Q: What surface of the target does the binder cover?

A: The target is an anti-sigma factor antagonist from Cyanobacteriota. The binder, an 84-residue minibinder, covers a mostly helical patch where hydrophobic side chains lie among polar and positively charged ones. All structures and outcomes here are a structural model's predictions, plausible but never measured.

Q: The target sequence is: MNLTMNFQVTVNIDNEIAAIYLSGELTSNTFSEFQEVIEQVSDVNIQKLYLHMEKLTYMSSAGLRVIIFAKQKMGSQVDIYIIGASEMITDTLKKTGFHHSVILQDSI

The starting binder, our initial lead, is: MSKARKKFEELKKEAKELLKNPESTLEELKEFGDKVDEFVKEYKKSKNEEGDITEDELLNFFLLRLDVVVKIAKVEAKEKKKKQ

Here is the predicted structure of the unmutated complex.
């Protein structure tokens, strides 16, 4: 019997642009699925990464660590956009200073 | 060593000391956050001219800062529980 998970991650890669869609709760119990997708994307030569958080209801510090790891792995040549993150999530990014390393937007 | 590098190393040391000390107060932890905010803003402004702190070092520093943010949340939860 498969239970519906609160967290889902999907990815689309098209011509040097990767879009990752996050929904539900990104926690210490679910971050590894997101990390695996980040690793897949980092194996591809991209210029832009969009992290869609419009449907993400919660993000723990484990989730934020994966995003910071993504920036480290992909390097300064890849622009990371965080799309539609809640005020709580964006406040956490700002408290760390990491918001200076990504592009925060309400929409594409 | 540049002024930015010296300040950066001082902030990293302070973060580690605050994390190690079980008696770190909410005030001390929040004051450290203000120091980090100020440093990052100033460093980003001047980076166009000259910067000797690598992107990887800065990102590792943000991870360290996140540890302090988590500790602030834990201390706040503890204080809230005591007031109830």
């Amino acid at each position: 019997m498969n239970l519906t998970m609160n967290f889902q991650v999907t990815v689309n890669i098209d011509n040097e642009i990767a879009a990752i869609y996050l929904s539900g709760e990104l926690t210490s119990n679910t971050f590894s699925e997101f990390q695996e997708v980040i690793e897949q994307v980092s194996d591809v030569n991209i210029q832009k990464l969009y992290l869609h958080m419009e449907k993400l209801t919660y993000m723990s510090s484990a989730g934020l660590r994966v995003i910071i790891f993504a920036k480290q792995k992909m390097g300064s040549q890849v622009d990371i956009y965080i799309i539609g993150a809640s005020e709580m999530i964006t406040d956490t990014l700002k408290k760390t200073g990491f918001h200076h390393s990504v592009i925060l937007q309400d929409s594409i | 060593m540049s002024k930015a590098r010296k300040k950066f190393e001082e902030l990293k040391k302070e973060a580690k000391e605050l994390l190690k000390n079980p008696e770190s107060t909410l005030e001390e932890l929040k004051e450290f956050g203000d120091k980090v905010d100020e440093f990052v803003k100033e460093y980003k402004k001047s980076k166009n001219e000259e910067g000797d702190i690598t992107e990887d070092e800065l990102l590792n520093f943000f991870l360290l800062r996140l540890d302090v943010v988590v500790k602030i949340a834990k201390v706040e939860a503890k204080e809230k529980k005591k007031k109830q």

How do they meet?

A: Mainly through the binder's third helix. It lies across the target's stretches from Ser61 to Gln72 and from Lys95 to Phe98, while the binder's second helix reaches target His100.

Q: Binder Leu58, in the third helix, has no lasting contact with the target. Should Leu58Tyr be considered a gain-of-binding mutant?

A: No, it is predicted to lose a great deal of binding. The model cannot place the mutant on the target with confidence, and contacts do not explain why. Leu58 may support the binder's own fold in a way that the larger tyrosine cannot.

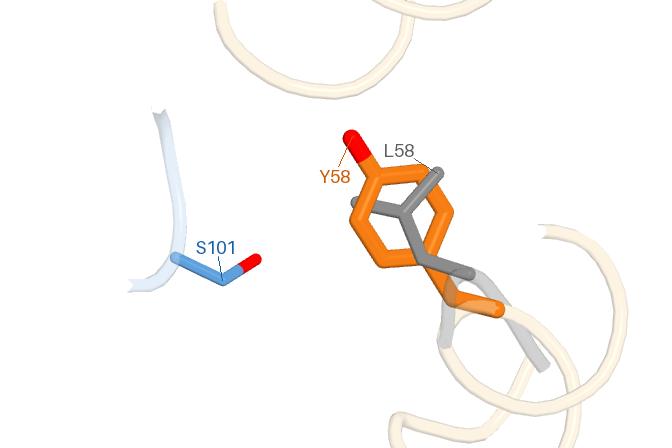
Leu58Tyr near target Ser101, with the old side chain in gray, the new one in orange and target residues in blue. Dashes in these pictures mark polar contacts in a single prediction; some don't hold up in repeat predictions, and the text doesn't count them.

Q: Binder Lys41, in the second helix, only grazes target His100. What happens to binding with Lys41Leu?

A: Predicted binding stays about where it is. Leucine makes no persistent target contact, so the lysine's charge and light touch probably contribute little. The change is not kept.

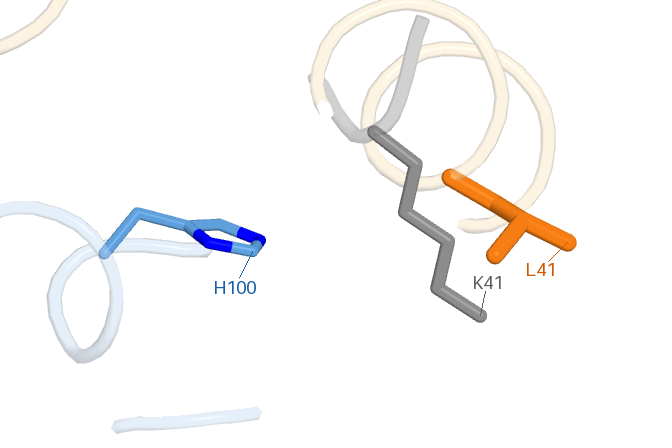
Lys41Leu beside target His100.

Q: Binder Leu66, in the third helix, nestles among target Ser61, Leu64, Arg65 and Thr96. How would you characterise the outcome of Leu66Phe?

A: Severely impaired binding is predicted, and no reliable bound arrangement emerges. Both side chains are hydrophobic, so shape is the likely issue: a rigid, flat ring may not suit a space that branched leucine fills well.

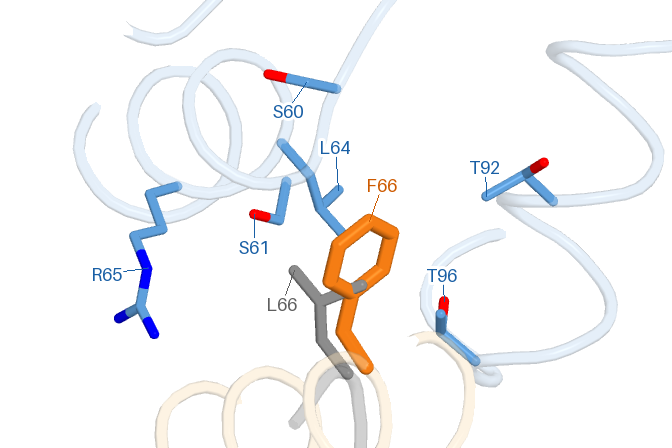
Leu66Phe among target Ser60, Ser61, Leu64, Arg65, Thr92 and Thr96.

Q: Binder Asp56, early in the third helix, hydrogen-bonds to target Gln72. What is the consequence of Asp56Tyr?

A: Decline, and the predicted drop is large. The mutant has no dependable placement on the target. A short carboxylate readily accepts a hydrogen bond from glutamine, whereas tyrosine carries its hydroxyl much farther out and probably cannot take over that role.

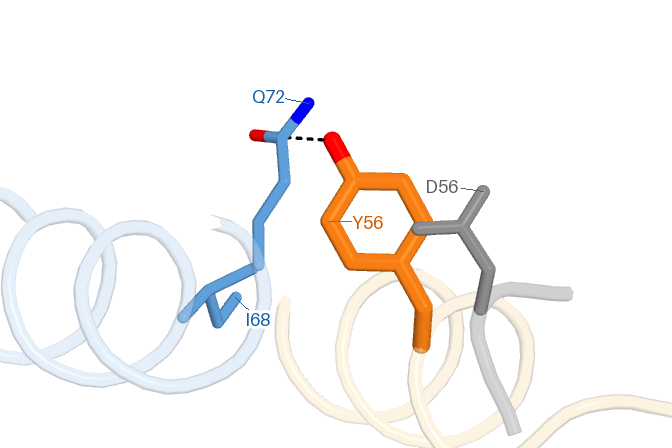
Asp56Tyr with target Ile68 and Gln72.

Q: One turn along, binder Leu59 rests against target Ile68, Lys71, Gln72 and Phe98. What is the expected effect of Leu59Met?

A: It is expected to diminish binding. Methionine touches the same residues, so the contacts alone do not explain the loss. Its more flexible, unbranched chain may fill this largely hydrophobic site less snugly.

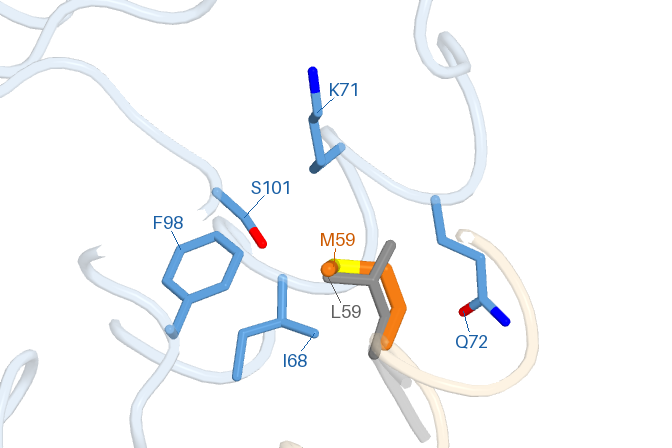
Leu59Met with target Ile68, Lys71, Gln72, Phe98 and Ser101.

Q: Binder Glu55, also in the third helix, brushes target Lys71 and Ser101. Would you expect Glu55Asp to destabilise the complex?

A: Yes, the complex is predicted to be less stable. Aspartate makes only a faint contact with target Ser76. The charge is preserved but the side chain is one carbon shorter, which suggests that reach toward Lys71 and Ser101 matters.

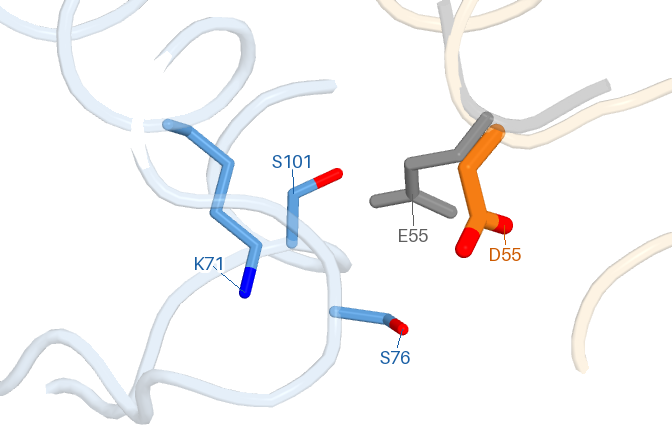
Glu55Asp with target Lys71, Ser76 and Ser101.

Q: The current lead still has Glu55 lightly touching those target residues. Does Glu55Tyr count as a gain of binding?

A: No, the predicted loss is large, and the model finds no convincing way to dock it. Tyrosine has length but is bulky and uncharged. Together with the aspartate result, this suggests that the position favors both negative charge and a long, flexible side chain.

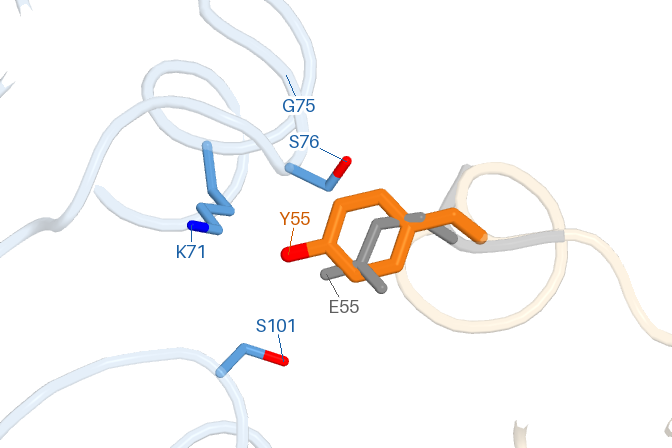
Glu55Tyr with target Lys71, Gly75, Ser76 and Ser101.

Q: The binder has its own Arg65, in the third helix, which hydrogen-bonds to the backbone of target Lys95 and leans on Thr96. What happens to binding with Arg65Trp?

A: Predicted binding falls sharply, leaving the bound position uncertain. Arginine can deliver hydrogen-bond donors to an exposed backbone carbonyl at the end of a flexible arm. Tryptophan's donor is fixed in a broad ring and probably cannot do the same.

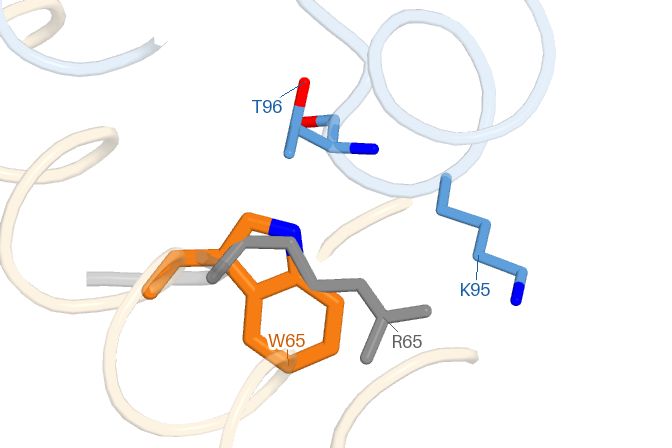
Binder Arg65Trp with target Lys95 and Thr96.

Q: Binder Phe62, midway along the third helix, lies against target Gly97, a loop residue, and Phe98. How would you characterise Phe62Ser?

A: Greatly improved binding is predicted, and this mutant becomes the current lead. Ser62 hydrogen-bonds to the backbone of target Thr96, and binder Arg65 gains a bond to that backbone too. Binder Val40 loses its contact with target His100. Replacing the ring with a small hydroxyl-bearing side chain probably lets the helix settle against the target's backbone, a gain that seems to outweigh the lost packing.

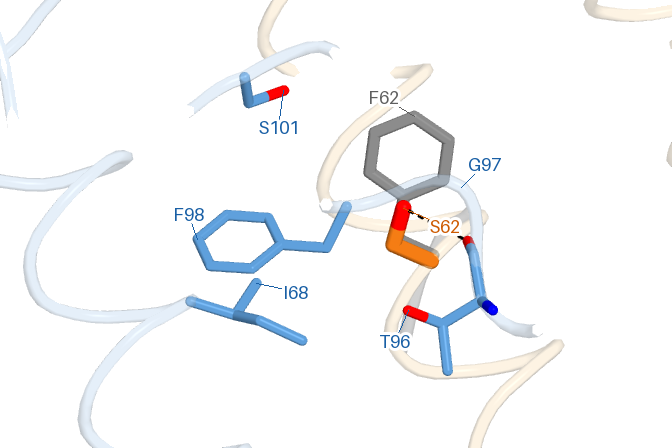
Phe62Ser with target Ile68, Thr96, Gly97, Phe98 and Ser101.

Q: With Ser62 in place, binder Leu66 still sits among target Ser61, Leu64, Arg65 and Thr96. What does Leu66Phe bring in this background?

A: Decline, predicted to be steep. The ring touches target Met59, Ser60, Ser61, Leu64, Thr92 and Thr96, but no longer Arg65. Elsewhere, binder Leu59 loses target Ile68, and binder Leu63 loses target Phe69. The ring appears to shift the helix and spoil packing along it, so touching more residues need not mean fitting better.

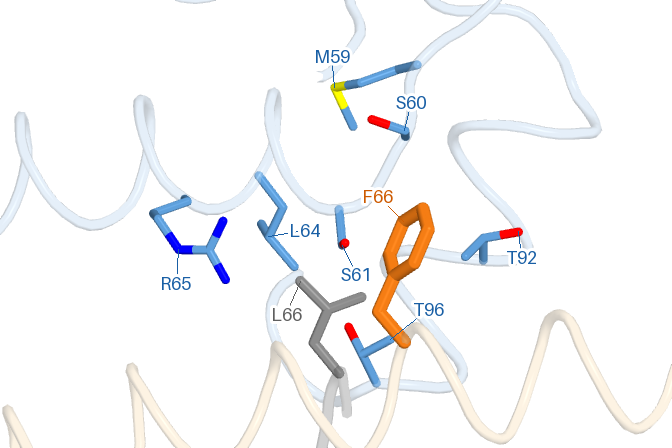
Leu66Phe in the Ser62 background, with target Met59, Ser60, Ser61, Leu64, Arg65, Thr92 and Thr96.

Q: Binder Arg65 now bonds to the backbone of both target Lys95 and Thr96, while still resting on Thr96. What is the expected effect of Arg65Tyr?

A: It is expected to diminish binding greatly, with no trustworthy complex emerging. Like tryptophan, tyrosine is a neutral, rigid aromatic. Neither seems able to replace arginine's charged, flexible grip on the target's backbone.

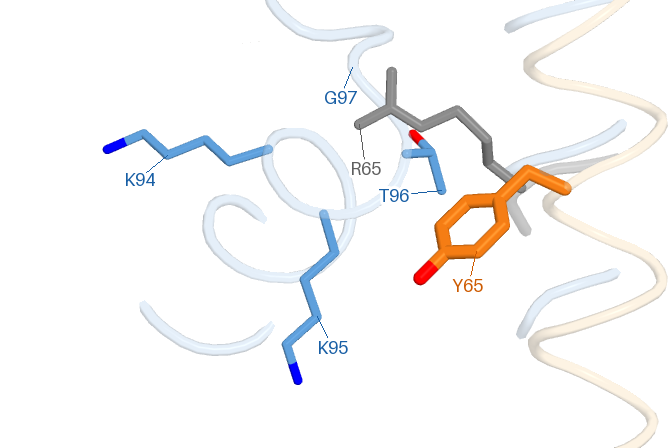
Binder Arg65Tyr with target Lys94, Lys95, Thr96 and Gly97.

Q: Binder Ser62 hydrogen-bonds to the backbone of target Thr96. Would you expect Ser62Leu to destabilise the complex?

A: Yes, strong destabilisation is predicted, and the model cannot settle on a bound arrangement. Leucine has no hydroxyl to make that bond. Size alone is an incomplete explanation, since the larger phenylalanine does dock in the starting design. Its flat ring may lie against target Gly97 and Phe98 in a way that branched leucine cannot.

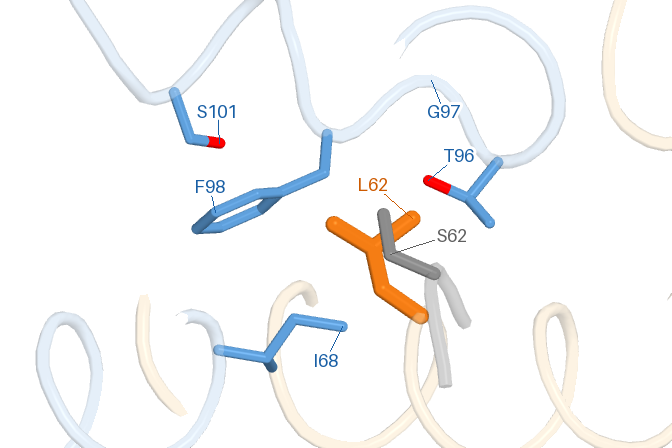
Ser62Leu with target Ile68, Thr96, Gly97, Phe98 and Ser101.

Q: Next door, binder Leu63 contacts target Arg65, Ile68 and Phe69. Should Leu63Lys be considered a gain-of-binding mutant?

A: No, it is predicted to lose much of its binding. Lysine keeps Ile68 and forms a hydrogen bond to target Gln72, but gives up the other partners. That bond probably cannot repay the lost hydrophobic packing, and a positive charge near the target's Arg65 may add to the cost.

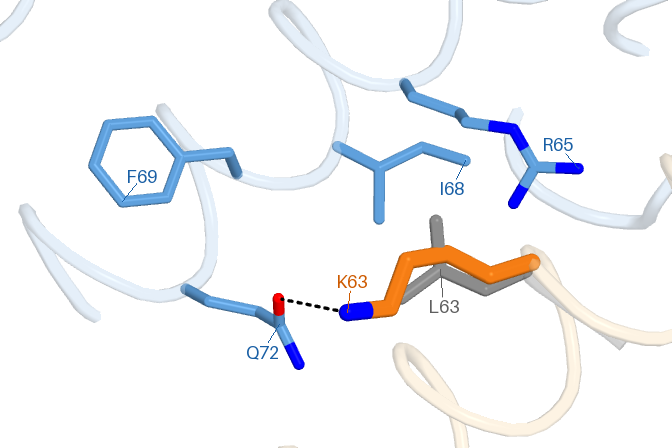
Leu63Lys with target Arg65, Ile68, Phe69 and Gln72.

Q: Binder Asn60, a turn from Asp56 in the third helix, also hydrogen-bonds to target Gln72. What happens to binding with Asn60Asp?

A: Binding is predicted to decrease. Asp60 still bonds to Gln72, but binder Asp56 no longer does. Asparagine can both donate and accept hydrogen bonds, whereas aspartate only accepts, so the neighboring carboxylates may repel each other or compete for the glutamine.

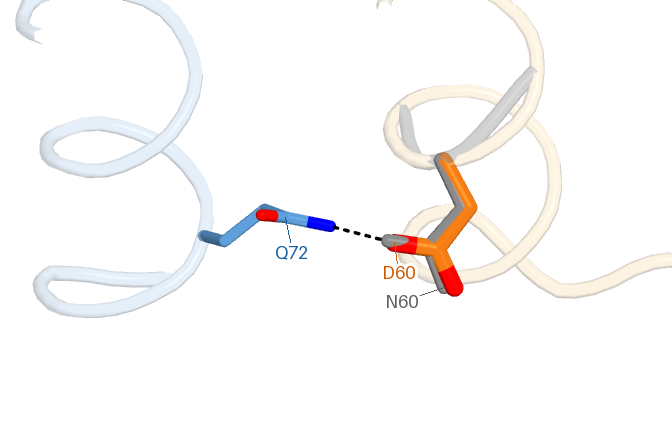
Asn60Asp with target Gln72.

Q: Binder Asp67, farther along that helix, forms a salt bridge with the target's Arg65. How would you characterise Asp67Ser?

A: Impaired binding is predicted. Serine holds no stable contact with the target. Being shorter and neutral, it cannot form the salt bridge, and losing that charge pairing is the likely cause.

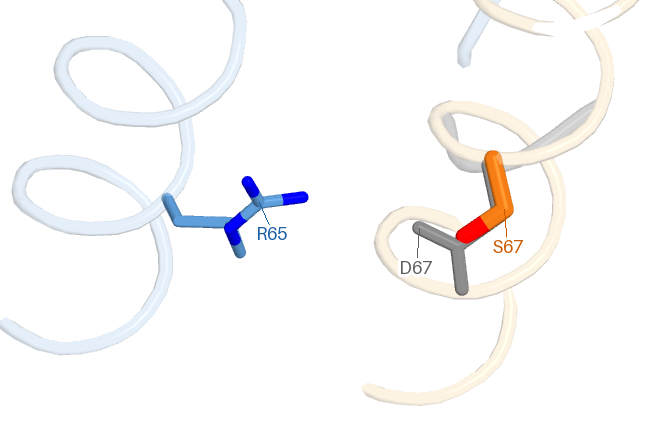
Asp67Ser with target Arg65.

Q: Binder Lys44, in the second helix, lies against target His100. What is the consequence of Lys44Arg?

A: Improvement, according to the prediction, and the mutant becomes the current lead. Arg44 also rests on His100, while binder Ser62 now nestles against target Thr96 as well as bonding to it. Arginine's flat guanidinium group may sit better against the histidine ring, though the contacts do not establish this.

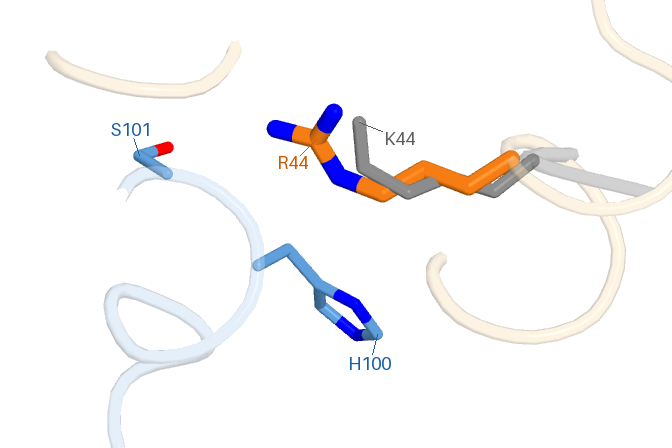
Lys44Arg with target His100 and Ser101.

Q: Which design comes out best overall?

A: The one carrying Lys44Arg+Phe62Ser. It is predicted to bind far better than the starting design, with a confidently modelled interface in which binder Glu55 also hydrogen-bonds to target Ser101.

Its sequence is: MSKARKKFEELKKEAKELLKNPESTLEELKEFGDKVDEFVKEYRKSKNEEGDITEDELLNFSLLRLDVVVKIAKVEAKEKKKKQ

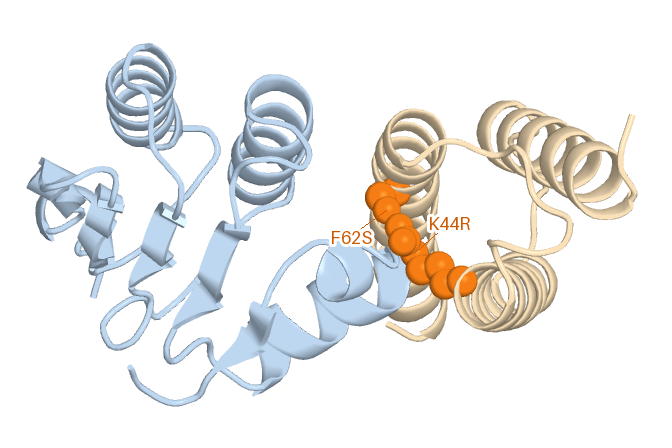
The whole final complex, with the target in pale blue, the binder in pale orange and the side chains that differ from the start as orange spheres.

Q: What does this target want from a binder?

A: The predictions favor a helix with leucines at binder positions 59, 63 and 66, covering the surface formed by target Leu64, Ile68, Phe69, Phe98 and their neighbors. They also favor hydrogen bonds to the target's backbone at Lys95 and Thr96, supplied by a small serine at binder position 62 and a long arginine at 65.

Around that core, the favored pairings are binder Asp56 and Asn60 with target Gln72, binder Asp67 with target Arg65, binder Glu55 with target Ser101, and binder Arg44 with target His100. Binder position 41 appears to tolerate leucine as well as lysine.

The predictions argue against the aromatics tried at binder positions 55, 56, 58, 65 and 66, and against leucine or phenylalanine in place of Ser62. They also disfavor methionine at 59, lysine at 63, aspartate at 55 or 60, and removing the charge at 67. On this surface, close fit and well-placed polar groups appear to count for more than added bulk.